Designing a minibinder against Immunity protein 26

The binder covers a surface of Bradyrhizobium Immunity protein 26 assembled from loops, strands and short stretches of helix. Leucines and a valine offer nonpolar patches, glycines and alanines leave the backbone accessible, and several arginines add positive charge. The 66-residue binder meets this surface with its second and third helices.

Target sequence: MQMKLPYEEGSIFAMPLRNGGFARGVVARSPRGGRVLLGYFFGARLETSASATLDDLHPNLAVAKIRFGDLGLIEGRWLVIGKVPNWHRKDWPIPDFVRRDPISRKAWLVRYLNDEPLRSVSEPLSGYDDMQLLESDGLYGAGAAEAKISKLLALQLN

Starting binder sequence: SEEEELKKTQEEFQKLMDKAEKKISEDDEEKKNILKDFKREFKKNIGYLELLKDLLKEFKYFFKDV

Predicted starting complex, target first:
Amino acid sequence: MQMKLPYEEGSIFAMPLRNGGFARGVVARSPRGGRVLLGYFFGARLETSASATLDDLHPNLAVAKIRFGDLGLIEGRWLVIGKVPNWHRKDWPIPDFVRRDPISRKAWLVRYLNDEPLRSVSEPLSGYDDMQLLESDGLYGAGAAEAKISKLLALQLN
Amino acid sequence: SEEEELKKTQEEFQKLMDKAEKKISEDDEEKKNILKDFKREFKKNIGYLELLKDLLKEFKYFFKDV
């Protein structure tokens, strides 16, 4: 039995940051049943969850694109504050990721189905030091996502 | 102490992952793949108490029906 979810694809949410304030994010993929989502996360720290317009979030402005567990949204700690206008999932693709094992020195290019972040379709071996601009393949719990985005925004310097 | 709490959290998480692995159906590829994701994240965060506690909450929620 599927529970009603407080979010959907295209939902905009406010995620609390470790040093106060919020970052906005967008649910780019919400597989049936939820649980592991793809999210685009954005800079420009907000003072409150209601401090910015909702029509200025464009995919190319994201500071991070990660797979994450939906517990922050389920618990209400991450507040859904609106929806992307004229939502089309094809404007918000699932990026490629990289997975590195520093012990074996192996690395993989990890590609997901464009519409399914739970299931990689290929993981060809790559050079360990290649693909430095890609996000690490992983699963971020709500706290890890908060920590990652807080760190990225602190490095940007306002 | 924080070191004792970290060790207890690591041990609890490992136990729960082992339990889930035994109970996941052989043909449930989604749950098997997500468990692999959690095992990798557990290793990445093994020394970071607050991150590990948050990940454990996600794990318990994801696998609450297993």
């Amino acid at each position: 039995m599927q529970m009603k979810l407080p979010y959907e694809e295209g939902s905009i949410f406010a995620m609390p940051l470790r040093n106060g304030g919020f970052a906005r994010g967008v649910v780019a993929r919400s597989p049936r049943g939820g649980r592991v989502l793809l999210g685009y996360f954005f800079g420009a720290r907000l003072e409150t969850s209601a401090s910015a317009t909702l029509d200025d979030l464009h995919p190319n402005l994201a500071v991070a694109k990660i797979r994450f567990g939906d517990l922050g949204l389920i618990e209400g700690r991450w507040l859904v504050i609106g929806k992307v206008p004229n939502w089309h999932r094809k404007d918000w693709p699932i990026p490629d990721f990289v997975r590195r094992d520093p012990i074996s020195r192996k690395a993989w290019l990890v590609r997901y189905l464009n519409d399914e972040p739970l299931r990689s379709v290929s993981e060809p071996l790559s050079g360990y030091d290649d693909m430095q601009l890609l996000e690490s393949d992983g699963l971020y719990g709500a706290g890890a996502a908060e920590a990652k985005i807080s760190k990225l925004l602190a490095l940007q310097l306002n | 102490s924080e070191e004792e709490e970290l060790k207890k959290t690591q041990e609890e998480f490992q136990k729960l992952m082992d339990k889930a692995e035994k109970k996941i159906s052989e043909d449930d590829e989604e749950k098997k793949n997500i468990l692999k994701d959690f095992k990798r994240e557990f290793k990445k965060n093994i020394g970071y108490l607050e991150l590990l506690k948050d990940l454990l909450k996600e794990f318990k929620y994801f696998f609450k029906d297993v």

All structures and binding outcomes here are a computer model's assessment of the interface, not measurements. Each step mutates the baseline, the best design so far, and is compared with it.

1. What happens when binder phenylalanine 62 is changed to glycine? Prediction: Predicted affinity decreases sharply. On helix 3, Phe62 rests against target Arg35 and Val36, and its backbone hydrogen bonds to Arg35. The variant cannot be placed reliably on the target. Glycine removes the side chain and may also loosen the helix.

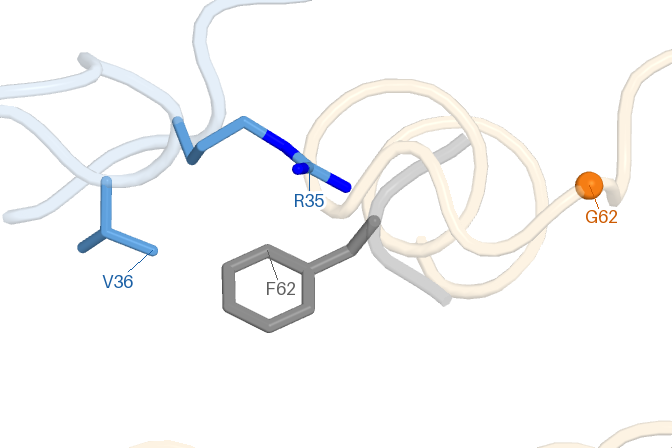
Phenylalanine 62 (gray, old) to glycine (orange, new), overlaid on the baseline pose, with target Arg35 and Val36 in blue. Throughout, dashed lines are the polar contacts of just the one model drawn; the description keeps to bonds found in a majority of the models.

2. How does glutamate 58 to proline, on helix 3, fare? Prediction: It is predicted to destabilize the complex severely. Glu58 lies against target Gly69, Leu71 and Gly141 and hydrogen bonds to the Ala142 backbone. No dependable arrangement emerges with proline, which cannot reproduce that bond and probably distorts the helix.

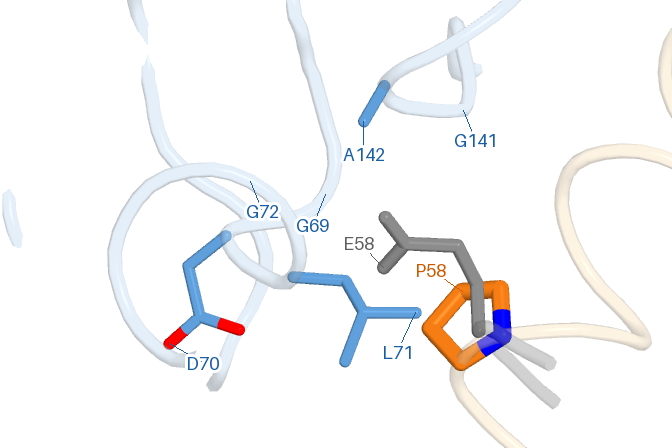
Glutamate 58 to proline, near target Gly69, Leu71, Gly141 and Ala142.

3. What follows from lysine 57 to tyrosine together with glutamate 58 to isoleucine? Prediction: The pair is predicted to diminish binding greatly. Lys57 touches target Leu71 and forms a salt bridge with Glu75. The variant's placement is uncertain. Losing that bridge or the Glu58 hydrogen bond could matter, but the effects cannot be separated.

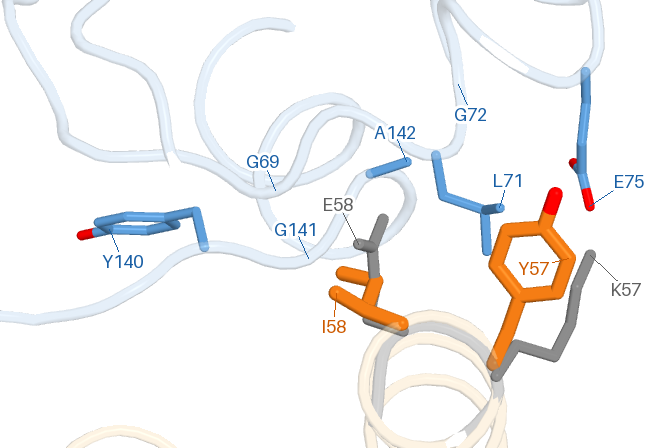
Lysine 57 to tyrosine and glutamate 58 to isoleucine, overlaid on the baseline pose beside target Leu71, Glu75 and Ala142.

4. What is the effect of aspartate 54 to tryptophan? Prediction: This mutation is predicted to be highly damaging. Asp54, on helix 3, sits against target Gly143. The model finds no convincing fit with tryptophan, perhaps because a double ring needs more room than is available so near the target backbone.

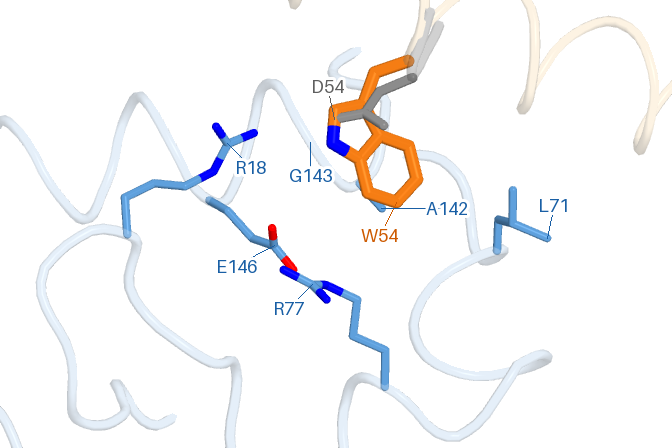
Aspartate 54 to tryptophan, with target Ala142, Gly143 and Glu146.

5. How do arginine 40 to tyrosine and phenylalanine 62 to glutamate perform together? Prediction: They come out far behind in the prediction. Arg40, on helix 2, contacts target Arg99 despite their shared charge. Tyrosine would remove that repulsion, while glutamate would put a charge beside nonpolar target Val36. There is no trustworthy pose, and neither mutation can be blamed alone.

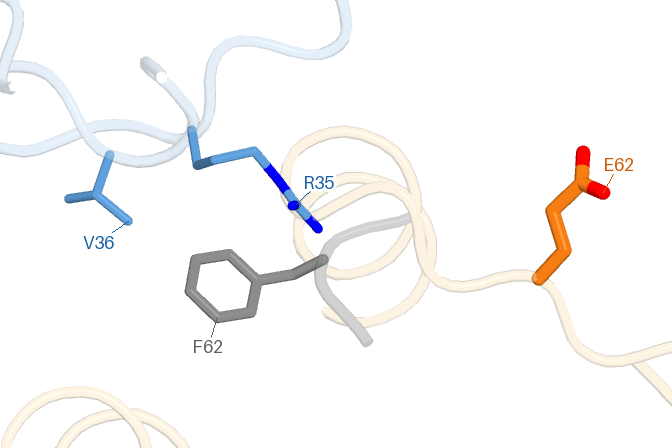
Phenylalanine 62 to glutamate, overlaid on the baseline pose beside target Arg35 and Val36.

6. What does leucine 51 to tryptophan do on helix 3? Prediction: It is predicted to be tolerated, with essentially no change. Leu51 touches target Ala144, and tryptophan reaches Tyr140 as well. Binder Glu50 gains a salt bridge to target Arg18, while binder Asp37 loses contact with Leu139. The site seems to have room for bulk without rewarding it, and the baseline keeps leucine.

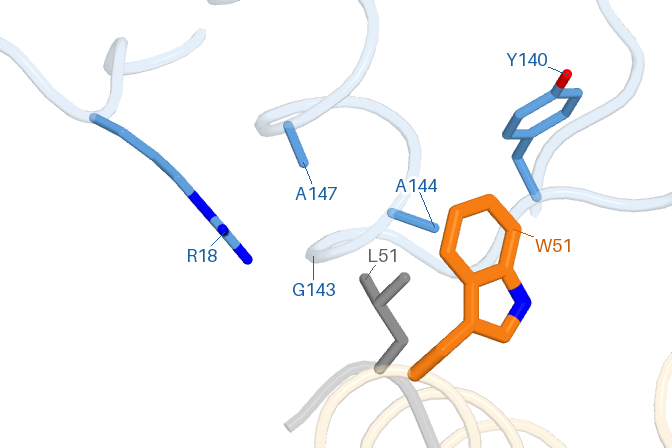
Leucine 51 to tryptophan, with target Arg18, Tyr140 and Ala144.

7. What results from lysine 44 to glutamine plus tyrosine 61 to glutamine? Prediction: Predicted affinity decreases. Lys44 only grazes the target loop from Ser136 to Gly138, and Gln44 makes no lasting contact. Gln61 touches target Arg35 and Leu71 but lacks the backbone hydrogen bond that Tyr61 makes to Arg35. Binder Lys57 also loses its salt bridge to Glu75. Either mutation could be responsible.

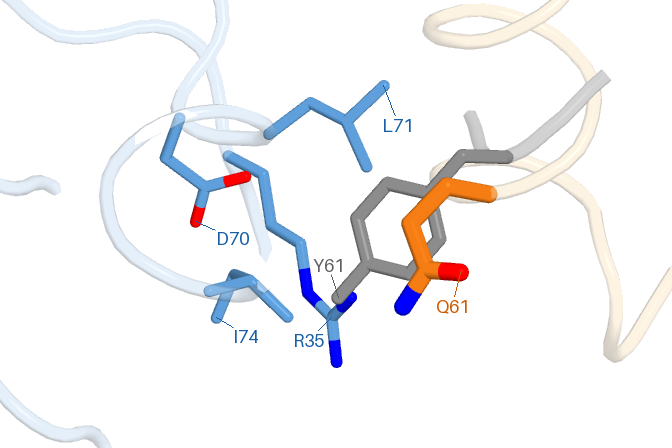
Tyrosine 61 to glutamine, with target Arg35, Leu71 and Ile74.

8. How does glutamate 58 to histidine fare alongside tyrosine 61 to phenylalanine? Prediction: Together they are predicted to destabilize the complex greatly. The binder's position is left unresolved. Phenylalanine retains a ring that could meet target Leu71, so suspicion falls on the loss of Glu58 and its bond to Ala142, although this step does not isolate it.

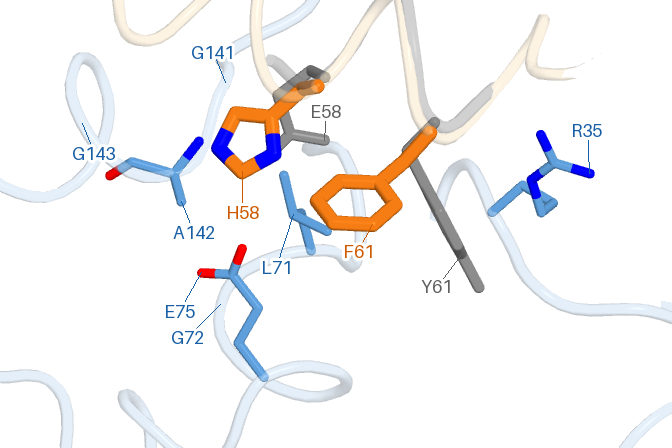
Glutamate 58 to histidine and tyrosine 61 to phenylalanine, overlaid on the baseline pose beside target Arg35, Leu71 and Ala142.

9. What happens with asparagine 33 to leucine, on helix 2? Prediction: It is predicted to boost binding. Asn33 hardly reaches target Leu118, whereas leucine settles against both Leu118 and Arg119, plausibly burying more nonpolar surface. Elsewhere, binder Asp54 gains a hydrogen bond to the Ala144 backbone, though binder Phe62 loses its bond to Arg35 and its contact with Val36. Leu33 joins the baseline.

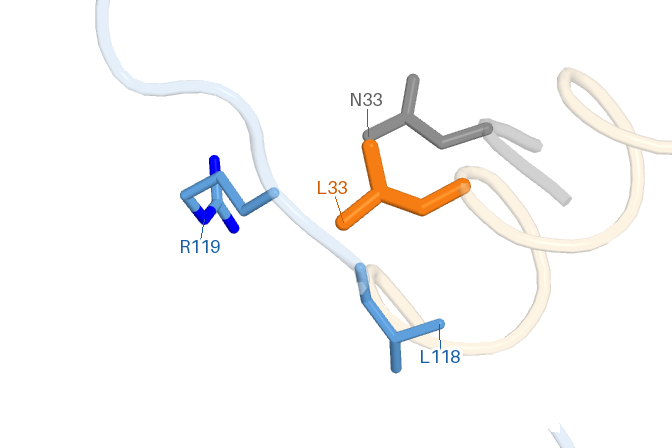
Asparagine 33 to leucine, with target Leu118 and Arg119.

10. What does phenylalanine 62 to glutamate do by itself? Prediction: Predicted affinity falls steeply. In this baseline Phe62 leans on target Arg35. Glutamate might seem a natural partner for arginine, yet no reliable complex results. The position probably needs nonpolar bulk more than an opposite charge.

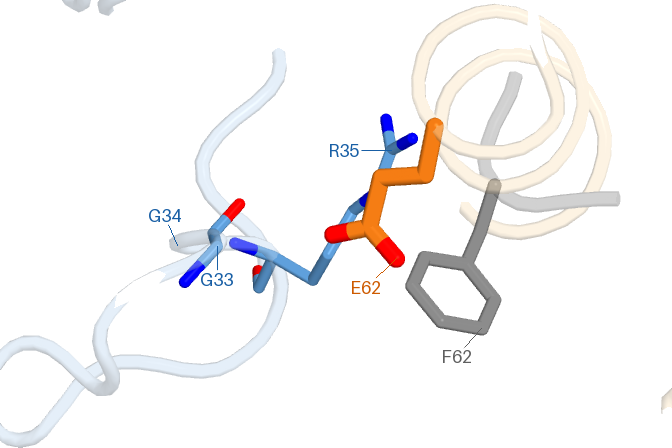
Phenylalanine 62 to glutamate, overlaid on the baseline pose beside target Gly34 and Arg35.

11. How does glutamate 58 to valine compare with the baseline? Prediction: Valine comes out far behind in the prediction. It would relieve the repulsion between Glu58 and target Asp70, but its side chain cannot hydrogen bond to Ala142, and the binder's placement becomes doubtful. As with the other replacements here, glutamate's reach and polar tip appear hard to match.

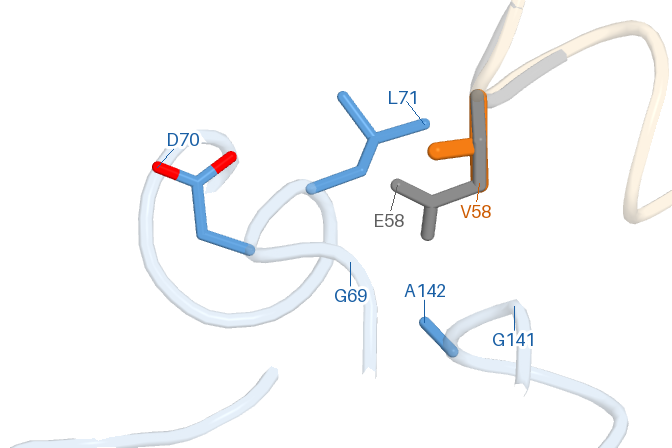
Glutamate 58 to valine, overlaid on the baseline pose beside target Asp70, Leu71 and Ala142.

12. What is the effect of arginine 40 to proline? Prediction: The mutation is predicted to be very damaging. Repulsion from target Arg99 disappears, but so does the contact. Binder Ile34 also parts from Leu118, and binder Lys44 loses a hydrogen bond to the Asp137 backbone. These scattered losses suggest that proline disturbs helix 2.

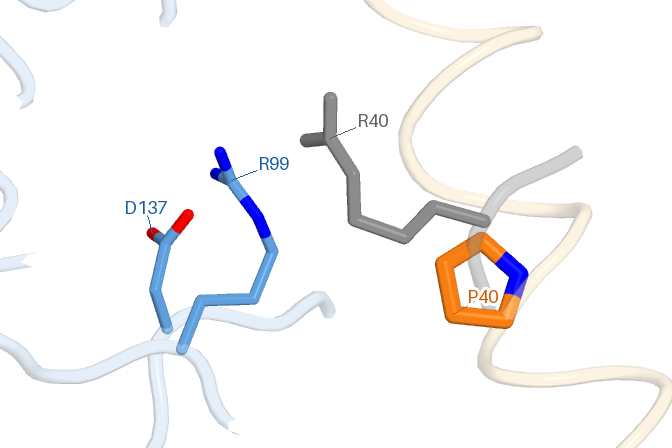
Arginine 40 to proline, with target Arg99 and Asp137.

13. What follows from glutamate 41 to leucine, on helix 2? Prediction: It is predicted to diminish binding drastically. Glu41 lies along target Gly138 and Leu139 and hydrogen bonds to the Leu139 backbone. The variant has no well-defined pose, which suggests that nonpolar contact cannot substitute for this bond.

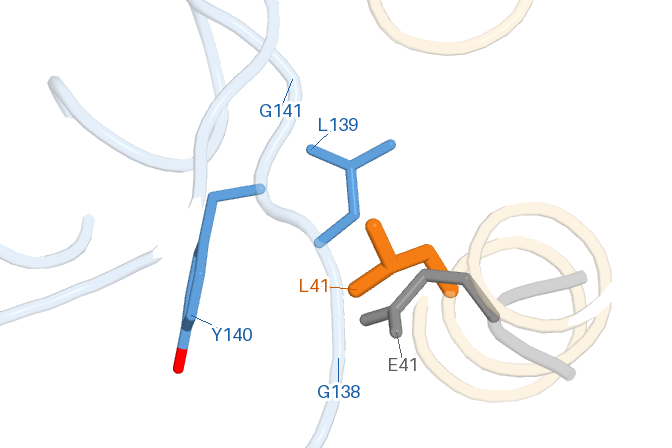
Glutamate 41 to leucine, with target Gly138 and Leu139.

14. How does phenylalanine 38 to methionine, on helix 2, fare? Prediction: It is predicted to stabilize the complex. Both side chains contact target Leu139, so the local contacts do not explain the gain. Flexible methionine may let the helices settle differently, since binder Ile34 now reaches target Arg35 and binder Phe62 reaches Gly69. Met38 is carried forward.

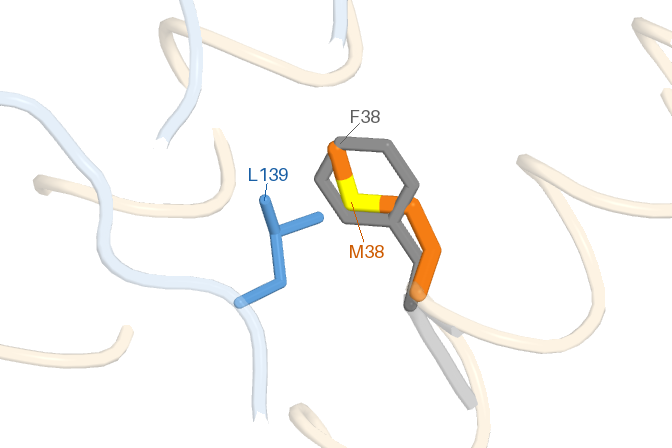
Phenylalanine 38 to methionine, with target Leu139.

15. What does isoleucine 34 to tyrosine do on the same helix? Prediction: Predicted affinity decreases markedly. Ile34 touches target Arg35 and Leu118, while tyrosine holds no consistent contact. Binder Glu30 and Leu33 lose Leu118 too, as though the large ring displaces this part of the helix.

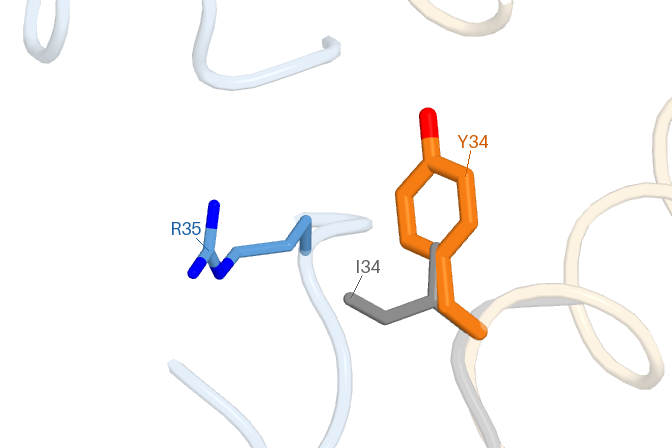
Isoleucine 34 to tyrosine beside target Arg35, with the baseline binder overlaid on the new pose.

16. What about isoleucine 34 to methionine? Prediction: This variant comes out far behind in the prediction. Methionine keeps target Arg35 and Leu118 and adds Val36, so the contacts do not account for the result. Taken with tyrosine, it suggests a preference for isoleucine's compact, branched shape.

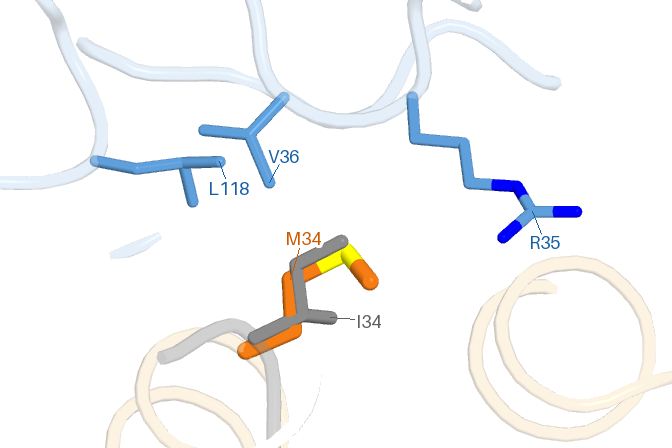
Isoleucine 34 to methionine, with target Arg35, Val36 and Leu118.

17. What results from leucine 51 to isoleucine with phenylalanine 62 to methionine? Prediction: The pair is predicted to be advantageous. Position 51 gives up its contact with target Ala144. Met62 retains the Arg35 and Val36 contacts and the backbone hydrogen bond that Phe62 has in this baseline, but loses Gly69. Binder Ile34 gains Val36. The fit around that valine may improve, though neither mutation can be credited alone. Both enter the baseline.

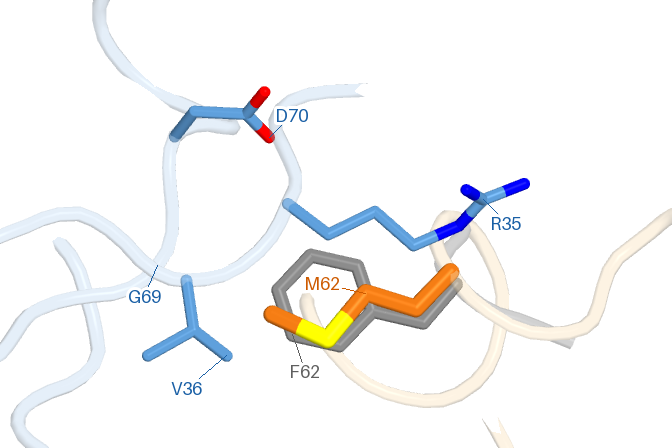
Phenylalanine 62 to methionine, with target Arg35, Val36 and Gly69.

18. How do aspartate 54 to phenylalanine and leucine 55 to phenylalanine perform together? Prediction: They are predicted to destabilize the complex severely. Asp54 hydrogen bonds to the backbone of target Gly143 and Ala144, while Leu55 only brushes Leu139 and Gly141. The mutated binder shifts, bringing Phe54 against target Arg67, Leu118 and Leu139, and Phe55 against Leu139. These contacts apparently cannot offset the lost hydrogen bonds and the contacts given up along helix 2.

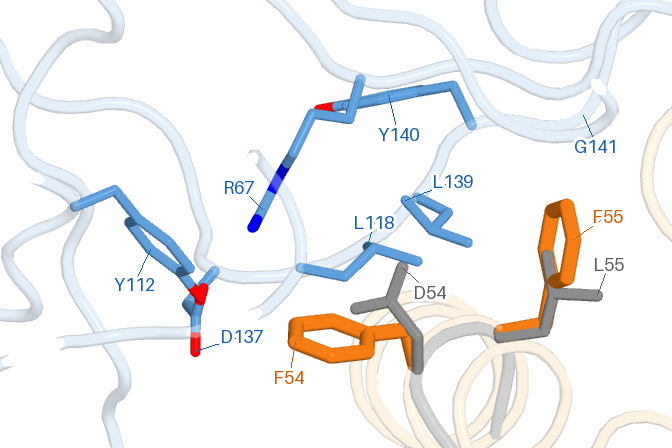
Aspartate 54 and leucine 55 to phenylalanine near target Arg67, Leu118 and Leu139, with the baseline binder overlaid on the new pose.

The best design is the one from step 17, which combines asparagine 33 to leucine, phenylalanine 38 to methionine, leucine 51 to isoleucine and phenylalanine 62 to methionine. It comes out far ahead of the start in the prediction, and its interface is modelled with confidence.

Final binder sequence: SEEEELKKTQEEFQKLMDKAEKKISEDDEEKKLILKDMKREFKKNIGYLEILKDLLKEFKYMFKDV

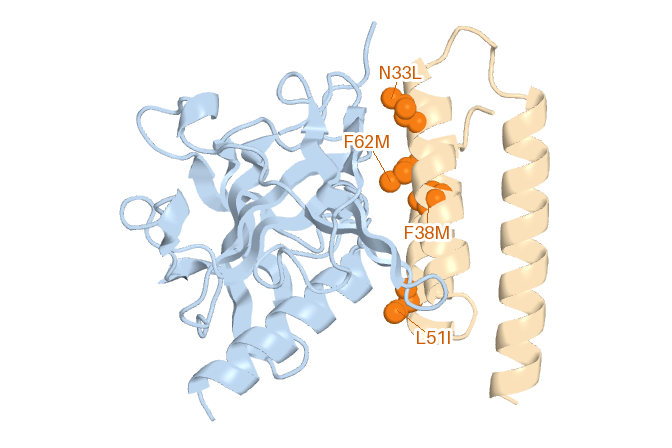
The final complex, with the target pale blue, the binder pale orange and the side chains that differ from the start as orange spheres.

The predictions favor a binder that offers acidic side chains to the target's accessible backbone: Glu41 to Leu139, Asp54 to Gly143 and Ala144, and Glu58 to Leu71 and Ala142. Around these, they favor nonpolar side chains of suitable shape: Leu33 and Ile34 at target Leu118, Met38 at Leu139, and methionine or phenylalanine at position 62 against Arg35 and Val36. The best design also keeps Tyr61 against target Leu71 and Ile74, and a salt bridge from Asp37 to target Arg67 that no step tests directly. Binder position 51 accepts varied nonpolar residues.

The predictions disfavor proline in the contacting helices, glycine or glutamate at position 62, tyrosine or methionine at 34, and large rings at 54. Above all, they argue against trading the acidic side chains at 41, 54 and 58 for nonpolar ones.